Sequence variants of a nanobody designed against a bacterial haloacid dehalogenase

The target was a bacterial haloacid dehalogenase, with the sequence: MKKLYIFDMGGVLCCDFNDIPVISAYLGITEENFFVCAGGNFRELLDGKINSNEFWVRFSLRYGKKVKEELFGKFFNPGIIQGTKDIIEQLRNNSRVVCGTNTIDSHYYYLLNQGSYEIFDEVYASNLMGISKPDPDFYWHILRSECVKPEEAVFIDDTEENVLSAQKIGINSILFTDSDSLKTGLKN

The starting nanobody had the sequence: EVQLVESGGGVVQPGGSLRLSCAASGFTISDSLMYWYRQAAGIERELIASIYSNGKTFYVDSVKGRFTISRDNSENTMYLQMNSLRAEDTGLYYCAKNPRLSASTYEYYGDNLLVWGQGTLVTVSS

Structure prediction before any mutation:
């Protein structure tokens, strides 16, 4: 039994995280043009250097007209992957279970207000930490905060780059594909 | 492995109707934000409709009232019902699965953020 389980949020516990295709269509631009208008500001959102309202101010300058409302919150409508929720509830009987997520302020506060993070003993969000996956310091921050060694933790994420980075520092890491496969992988 | 297979394309006259299917495997369709895109010749793919895991829908103005996105969870299949078809609806139609936001902007795969099907051709001609 491991002391700590670190779960990703998007694509693991929650679904429907990526608003960018819908936002781009709402704005009448391609997704490629969305990232052109965003420039480096989306990275700054993930790292918590700006909030979503400031993002849209900067975006509007490149877009060529004012974006009148905060769109990341407007189109965010995530669902819960029930199989993952059930696994986390069972693990918490005997282990500490935390969230390690790359996120932005609009998504973070939406989920906080919905109570979606209450299943976790603690939440480590990139926008609040100033560090994002796959930076090794993301995992080290969690490990130090939780007072555990890498070999005492399990990391679950649906992104291969994030899993590989955690593995390099010695965390037992599982690439999430679906909750049935995760349940099997945790029994070994 | 995640796979999406579109079908139901064909040739139809203006004002006609067509129903496209997107069969999904390797994941549960009701757990994902799913999309329909179309691509006319010489134009970039454009999102036209989406359906959230909870059934909420989004449509672009050019298809509102004419197209309906839906799914059958028991068949793990998404549909696009296209009514009142016009010549400008001609194109290659793709279904796509919602990716994640966990990567940074520079680690994001630009226009390939989504998992795509191979597409099905719709031709609206008189």
């Amino acid at each position: 039994m491991k002391k700590l389980y670190i779960f990703d949020m998007g694509g693991v516990l929650c679904c429907d995280f990526n608003d960018i295709p819908v936002i781009s269509a709402y704005l009448g631009i391609t997704e490629e043009n969305f990232f052109v208008c965003a420039g480096g500001n989306f990275r700054e959102l993930l790292d918590g250097k700006i909030n979503s309202n400031e993002f849209w101010v900067r975006f509007s300058l490149r877009y060529g007209k004012k974006v009148k409302e905060e769109l990341f919150g407007k189109f965010f409508n995530p669902g819960i992957i029930q199989g993952t929720k059930d696994i986390i509830e069972q693990l918490r009987n005997n282990s500490r279970v935390v969230c390690g997520t790359n996120t932005i302020d609009s998504h973070y506060y939406y989920l906080l207000n919905q109570g979606s993070y209450e299943i976790f003993d603690e939440v480590y969000a990139s926008n609040l930490m100033g560090i994002s996956k796959p930076d090794p310091d993301f995992y080290w921050h969690i490990l130090r905060s939780e007072c555990v060694k890498p070999e005492e933790a399990v990391f679950i994420d649906d992104t291969e780059e994030n899993v590989l980075s955690a593995q390099k520092i010695g965390i037992n890491s599982i690439l999430f594909t679906d909750s049935d496969s995760l349940k099997t992988g945790l029994k070994n | 492995e995640v796979q999406l297979v579109e079908s139901g394309g064909g040739v139809v006259q203006p004002g006609g109707s067509l129903r496209l299917s997107c069969a999904a495997s390797g994941f549960t369709i009701s757990d994902s934000l799913m999309y329909w895109y179309r691509q006319a010749a010489g134009i970039e793919r454009e999102l036209i409709a989406s359906i959230y895991s909870n059934g909420k829908t989004f449509y672009v103005d050019s298809v509102k009232g004419r197209f309906t996105i839906s799914r059958d969870n028991s068949e793990n299949t998404m549909y696009l019902q296209m009514n009142s078809l016009r010549a400008e609806d001609t194109g290659l139609y793709y279904c796509a699965k919602n990716p994640r936001l966990s990567a940074s902007t520079y680690e994001y795969y630009g226009d390939n953020l989504l998992v795509w099907g191979q597409g099905t051709l719709v031709t609206v001609s008189s």

All structures and outcomes below were predicted computationally, and none was tested by experiment.

(1) Modelling of p.Leu33Thr/p.Ser53Glu (numbered sequentially along the chain) placed the candidate below its parent, the starting nanobody. In CDR1, Thr33 kept the backbone hydrogen bond to target Asp16 and replaced the leucine's packing with a side-chain hydrogen bond. In CDR2, Ser53 had bonded to Asp16 through both backbone and side chain, whereas Glu53 only grazed that loop. Binder Tyr35 also lost its bond to the backbone of target Asn18. The effects of the two mutations could not be separated, and neither was kept.

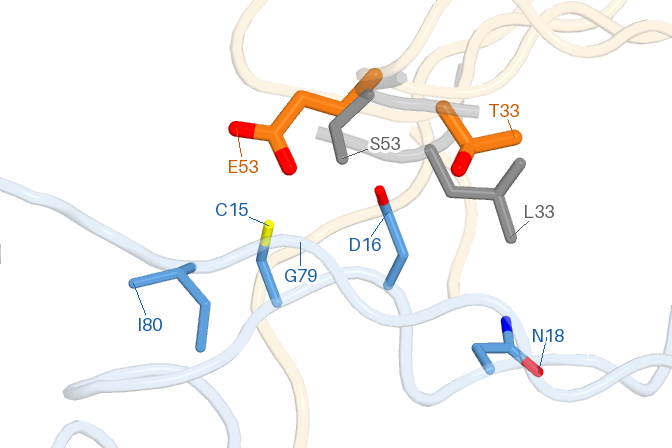
The p.Leu33Thr/p.Ser53Glu sites, with old side chains in gray, new ones in orange, and target Cys15, Asp16, Asn18, Gly79 and Ile80 in blue. Each close-up shows one of several predicted models, with close polar atoms joined by dashes; only those that persist from model to model count as bonds in the text.

(2) There was reason to expect that p.Ile29Phe strengthened binding, and this candidate became the parent. Neither side chain at this CDR1 position made a lasting contact with the target, but the nanobody shifted and its Asp31 came to rest against target Ile81. The contacts offered no direct explanation, although the larger ring may have acted through the shape of CDR1.

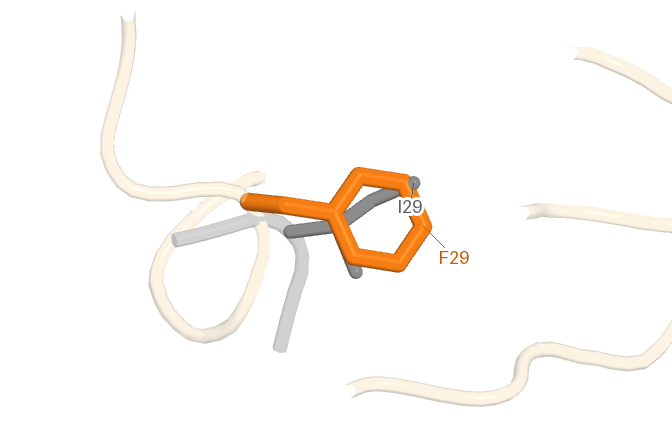
The p.Ile29Phe site, with no target residue near enough to be drawn.

(3) For p.Asn54Leu, the predicted outcome was essentially no change in affinity, and the parent was retained. This CDR2 residue exchanged a hydrogen bond to target Asn77 for packing against Gly79 in the same loop, while several CDR3 contacts rearranged. The hydrogen bond therefore appeared replaceable.

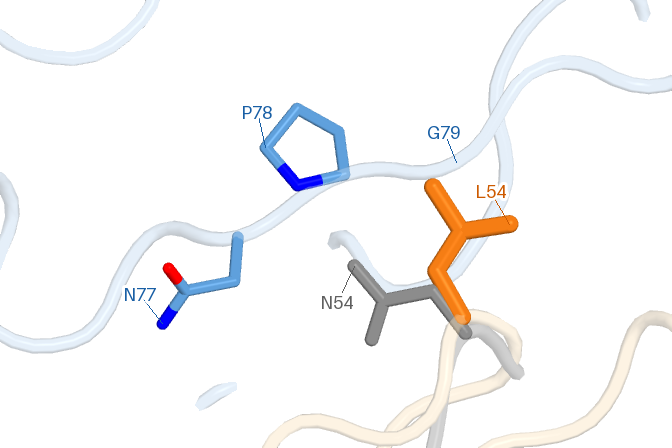
The p.Asn54Leu site beside target Asn77, Pro78 and Gly79.

(4) Given p.Thr105Ile, the candidate was expected to surpass the parent in binding, and the mutation was carried forward. In CDR3, Thr105 had made no persistent contact, whereas Ile105 lay against the helical target residues Phe42 and Phe72, whose rings plausibly favored a nonpolar partner. The pose also shifted: binder Ser102 gained a backbone hydrogen bond to target Asp158, Ala103 replaced Leu101 against target Phe17, and Tyr109 reached target Phe35.

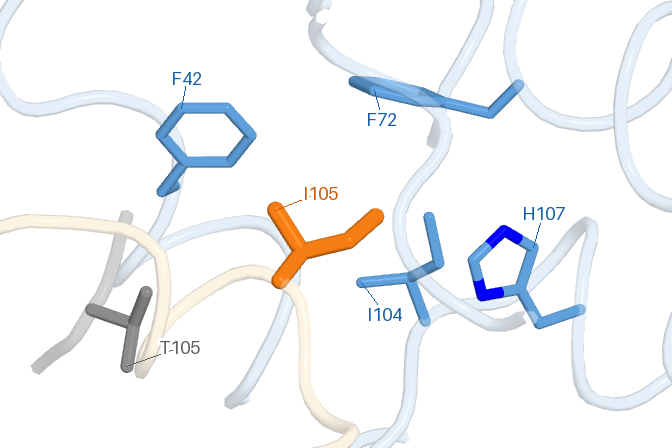
The p.Thr105Ile site near target Phe42, Phe72, Ile104 and His107, with the old binder superimposed on the new pose.

(5) Modelling placed p.Lys56Tyr about level with the parent, and it was not adopted. Both side chains at this CDR2 position rested on target Asn77, suggesting that the contact required neither a charge nor a ring. An added hydrogen bond from binder Asn54 to the backbone of Asn77 brought no evident benefit.

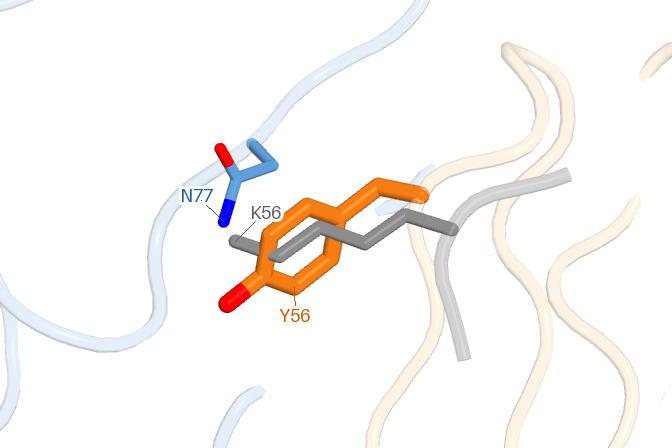
The p.Lys56Tyr site beside target Asn77.

(6) There was reason to expect that p.Leu101Thr made binding neither stronger nor weaker, so the parent stood. Leu101 in CDR3 had only brushed target Asp158. Thr101 formed a backbone hydrogen bond to that residue, packed against target Gly11, and bonded to the glycine's backbone through both main chain and hydroxyl. The cost of removing water from these polar groups may have offset the new bonds.

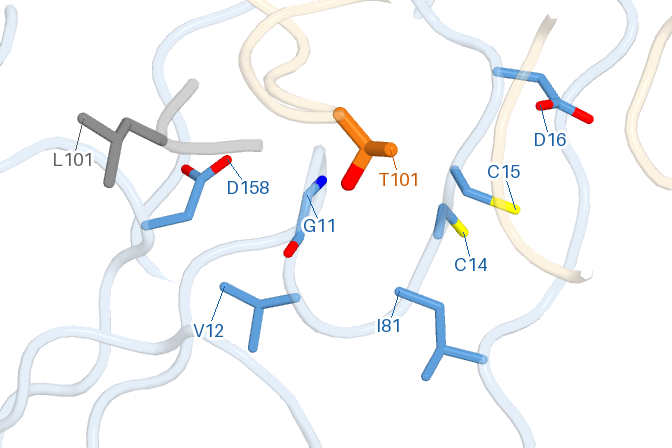
The p.Leu101Thr site near target Gly11, Cys15, Asp16 and Asp158, with the old binder superimposed on the new pose.

(7) For p.Ser53Glu alone, the predicted outcome was a loss of affinity, and the mutation was discarded. The backbone hydrogen bond to target Asp16 survived, but the bond from the serine hydroxyl disappeared, and the glutamate lay against target Cys15 and Asp16. Replacing a hydrogen-bond donor with a negative charge beside an aspartate probably explained the loss, and may have contributed in the first candidate too.

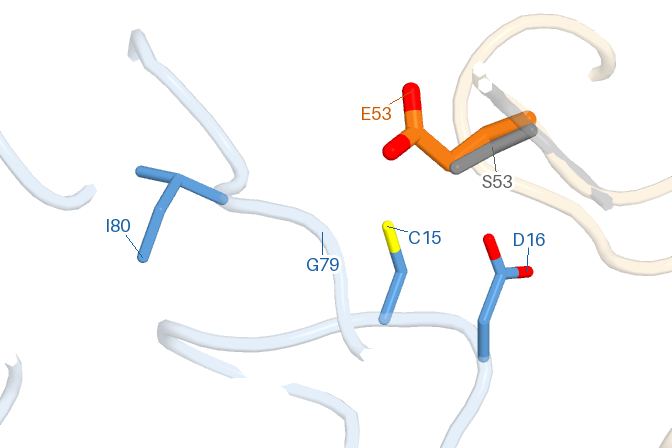
The p.Ser53Glu site beside target Cys15, Asp16, Gly79 and Ile80.

(8) Given p.Ala103Leu, the candidate was expected to roughly equal the parent in binding and was not taken further. The CDR3 alanine had touched target Phe17, while the leucine instead reached target Phe42, Leu46 and Ile104. One hydrophobic contact seemed to have been traded for others of similar worth.

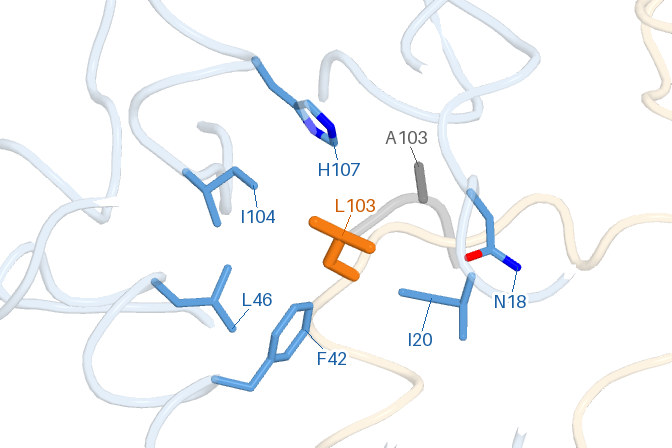
The p.Ala103Leu site near target Phe42, Leu46 and Ile104, with the old binder superimposed on the new pose.

(9) The computed ranking put p.Ile105Phe on a par with the parent, so isoleucine stayed. The phenylalanine kept the contact with target Phe42, left Phe72, and met Asn18, Ile20 and His107 on the target. This CDR3 position apparently accommodated a larger nonpolar side chain without profiting from it.

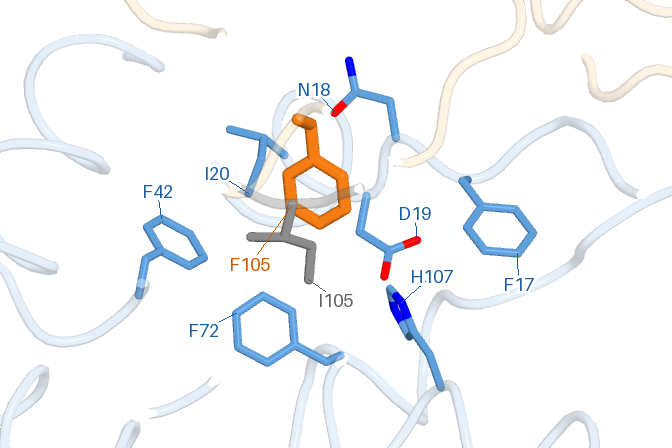
The p.Ile105Phe site among target Asn18, Ile20, Phe42, Phe72 and His107.

(10) There was reason to expect that p.Ser53Arg/p.Phe58Trp made binding far weaker, and the pair was rejected. In CDR2, Trp58 covered the helical target residues Val22 and Ala25, as phenylalanine had. Arg53, despite its complementary charge, lost both of the serine's hydrogen bonds to target Asp16 and lay against target Cys15 and Gly79. Binder Asp31 and Ser102 also lost contacts. These changes pointed to position 53, although neither mutation was examined alone.

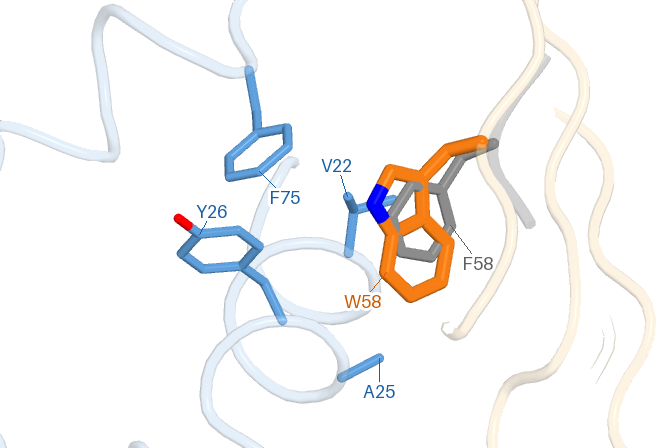
The p.Phe58Trp site beside target Val22, Ala25, Tyr26 and Phe75.

(11) For p.Asn54Asp/p.Leu101Asp, the predicted outcome was a gain of affinity, and both mutations entered the parent. Asp54 preserved the hydrogen bond to target Asn77. Where Leu101 had scarcely met the target, Asp101 formed a main-chain hydrogen bond with Gly11, packed along Cys15 to Phe17, and bonded to the target backbone at Asp16, Phe17 and Asn18. Consecutive backbone amides can cradle a carboxylate, which may have outweighed the nearby charge of Asp16. This candidate alone could not apportion the gain between the mutations.

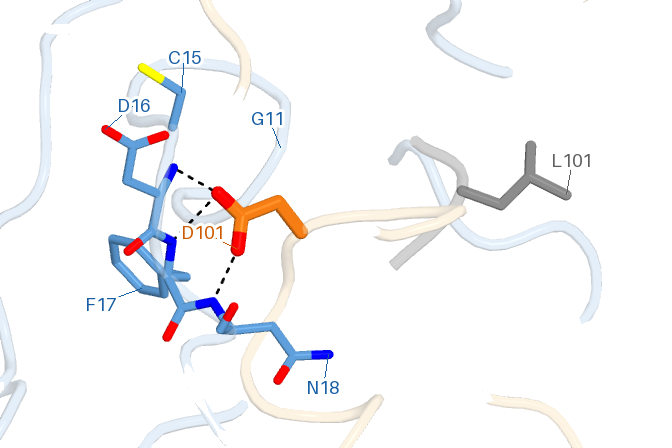
The p.Leu101Asp site near target Gly11 and Cys15 to Asn18, with the old binder superimposed on the new pose.

(12) Given p.Glu107Gln, the candidate was expected to bind about as well as the parent, which was kept. Glu107 in CDR3 had formed a salt bridge with target Arg43, whereas the glutamine only skimmed target Asn102, Thr159 and Asn162. Binder Tyr106 also lost its contacts with target Phe17 and Ile20. The contacts did not explain why these losses were tolerated, but the salt bridge seemed dispensable.

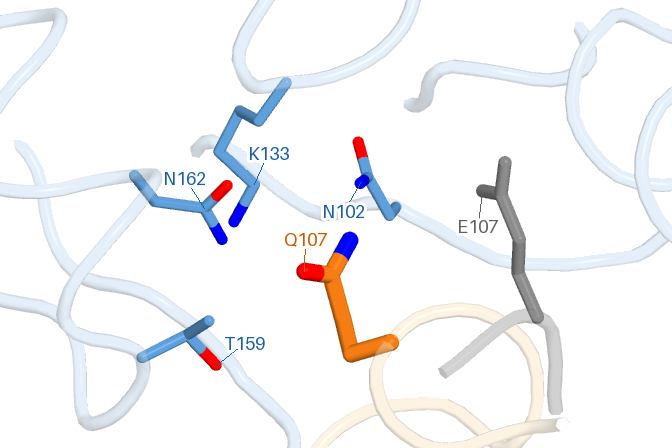
The p.Glu107Gln site near target Asn102, Lys133, Thr159 and Asn162, with the old binder superimposed on the new pose.

(13) Modelling of the reversion p.Asp101Leu placed it below the parent, and aspartate was retained. The leucine made none of the aspartate's hydrogen bonds to the target backbone and sat only loosely beside the loop. Binder Asn98 also lost its bond to the backbone of target Asn18. Because binder Asp54 remained, this comparison isolated a contribution from Asp101.

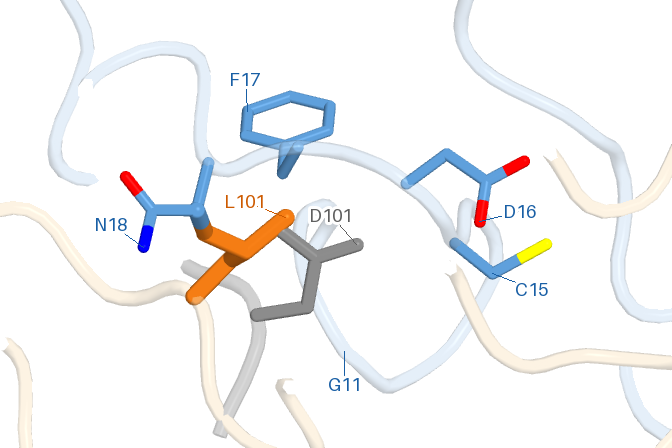
The p.Asp101Leu site beside target Gly11 and Cys15 to Asn18.

(14) There was reason to expect that p.Asp54Ser left binding much as it was, and the parent was unchanged. Serine maintained the hydrogen bond to target Asn77, while binder Tyr52 and Ser102 gained bonds to target Asp19 and Asp158, respectively. A charge at position 54 thus seemed unnecessary, supporting Asp101 as the main source of the gain in candidate 11.

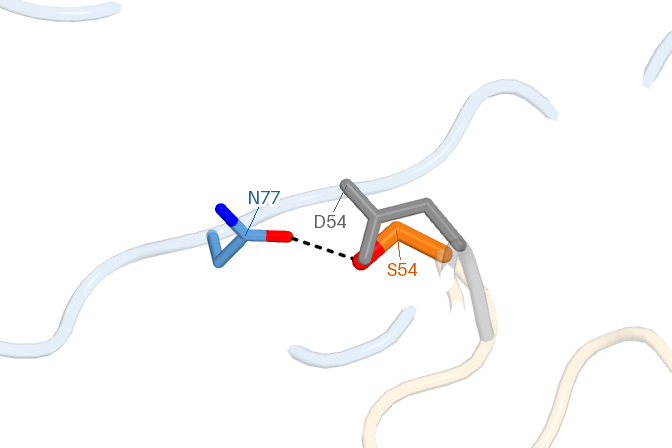
The p.Asp54Ser site beside target Asn77.

(15) For p.Tyr52Arg/p.Tyr106Val, the predicted outcome was a large loss of affinity, and neither mutation was kept. In CDR2, Arg52 preserved the tyrosine's contacts with target Asp16, Phe75 and Asn77, adding bonds to the target backbone and a salt bridge with Asp19. In CDR3, Tyr106 had bonded to the backbone of target Phe17 and nestled among Ile20, Phe42, Phe72 and His107, whereas valine reached only target Leu46. Vacating this largely aromatic patch was a plausible cause, but a cost from the arginine could not be excluded.

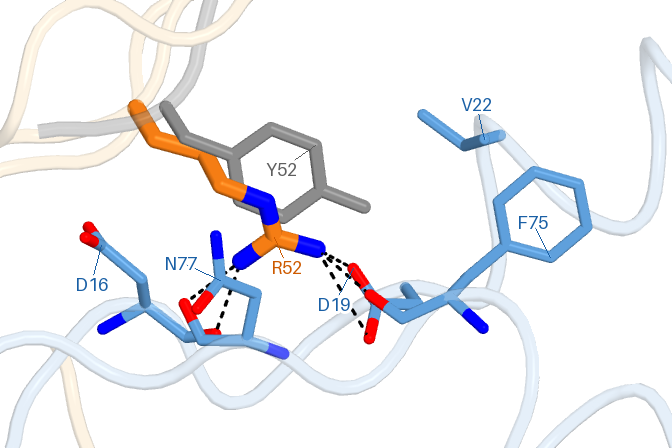
The p.Tyr52Arg site among target Asp16, Asp19, Val22, Phe75 and Asn77.

(16) Given p.Leu33Val/p.Tyr52Gly, the candidate was expected to fall far short of the parent in binding and was set aside. Val33 held on to target Asp16 but no longer reached Asp19. Gly52 gave up the tyrosine's packing against target Asp16 and Asn77 and its bond to the Phe75 backbone. The nanobody shifted, and its Asp101 lost the main-chain bond to target Gly11. Removal of the ring probably mattered, though its effect was not isolated.

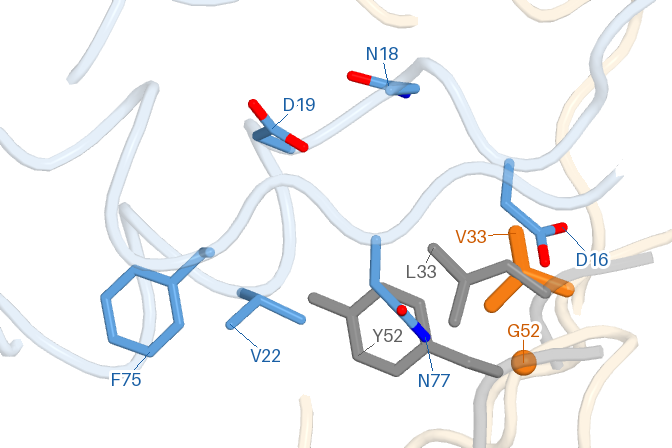
The p.Leu33Val/p.Tyr52Gly sites near target Asp16, Asp19, Phe75 and Asn77.

(17) Modelling placed p.Ile105Leu/p.Tyr106Trp about level with the parent, which was retained. Ile105, which in this parent touched target Asn18, gave way to a leucine against target Ile20, Phe42 and His107. Trp106 lacked the tyrosine's bond to target Phe17 and lay against target Phe42 and Leu46. The leucine thus covered part of the surface that tyrosine had occupied, suggesting compensation between the two CDR3 neighbors.

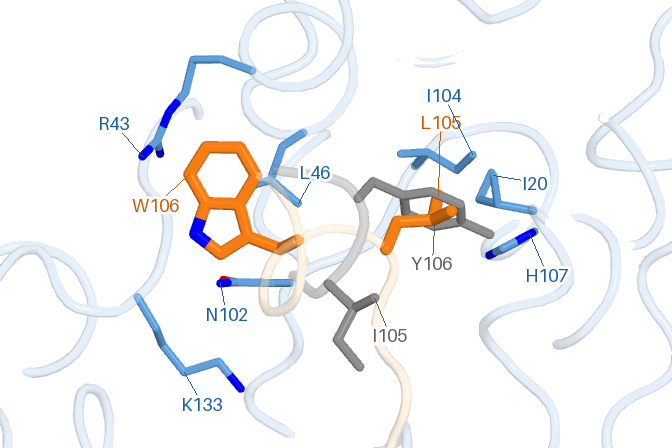
The p.Ile105Leu/p.Tyr106Trp sites near target Ile20, Arg43, Leu46 and His107.

The best design overall was candidate 11, which carried p.Ile29Phe/p.Asn54Asp/p.Leu101Asp/p.Thr105Ile. It had a confidently modelled interface and was predicted to bind far better than the starting nanobody. Its sequence was: EVQLVESGGGVVQPGGSLRLSCAASGFTFSDSLMYWYRQAAGIERELIASIYSDGKTFYVDSVKGRFTISRDNSENTMYLQMNSLRAEDTGLYYCAKNPRDSASIYEYYGDNLLVWGQGTLVTVSS

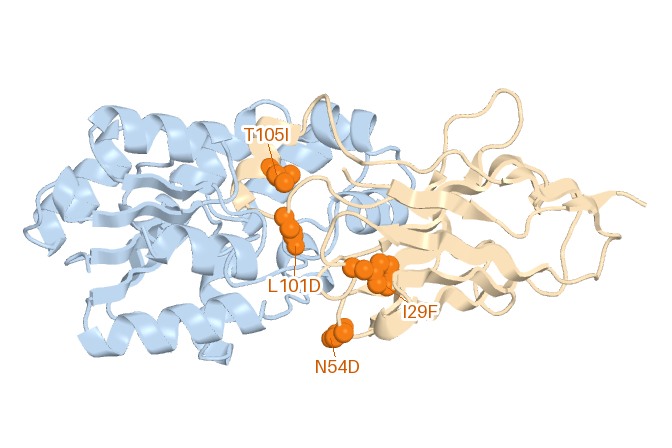
The whole final complex, with the target in pale blue, the binder in pale orange, and side chains that differ from the start as orange spheres.

Taken together, the predictions favored a binder that engaged the target loop from Gly11 to Asp19 with short, well-placed polar side chains. Serine at binder position 53 supplied a hydroxyl to target Asp16, and aspartate at position 101 accepted hydrogen bonds from the loop's backbone. Binder Leu33 and Tyr52 packed around the same loop, although each was varied only alongside another mutation. Binder Tyr35, Tyr37, Leu47 and Phe58 extended the interface onto the target helices, but their individual importance was not established.

The predictions also favored substantial nonpolar or aromatic side chains at binder positions 105 and 106, facing the target surface around Ile20, Phe42 and Phe72, and phenylalanine over isoleucine at position 29, which seemed to act indirectly. Binder positions 54, 56, 103 and 107 tolerated the replacements tried. The changes to avoid, on this computed evidence, were long charged residues at position 53, a return to leucine at 101, and paired mutations that removed Tyr52 while shrinking Leu33 or Tyr106. Additional hydrogen bonds or salt bridges were not in themselves a reliable sign of higher predicted affinity.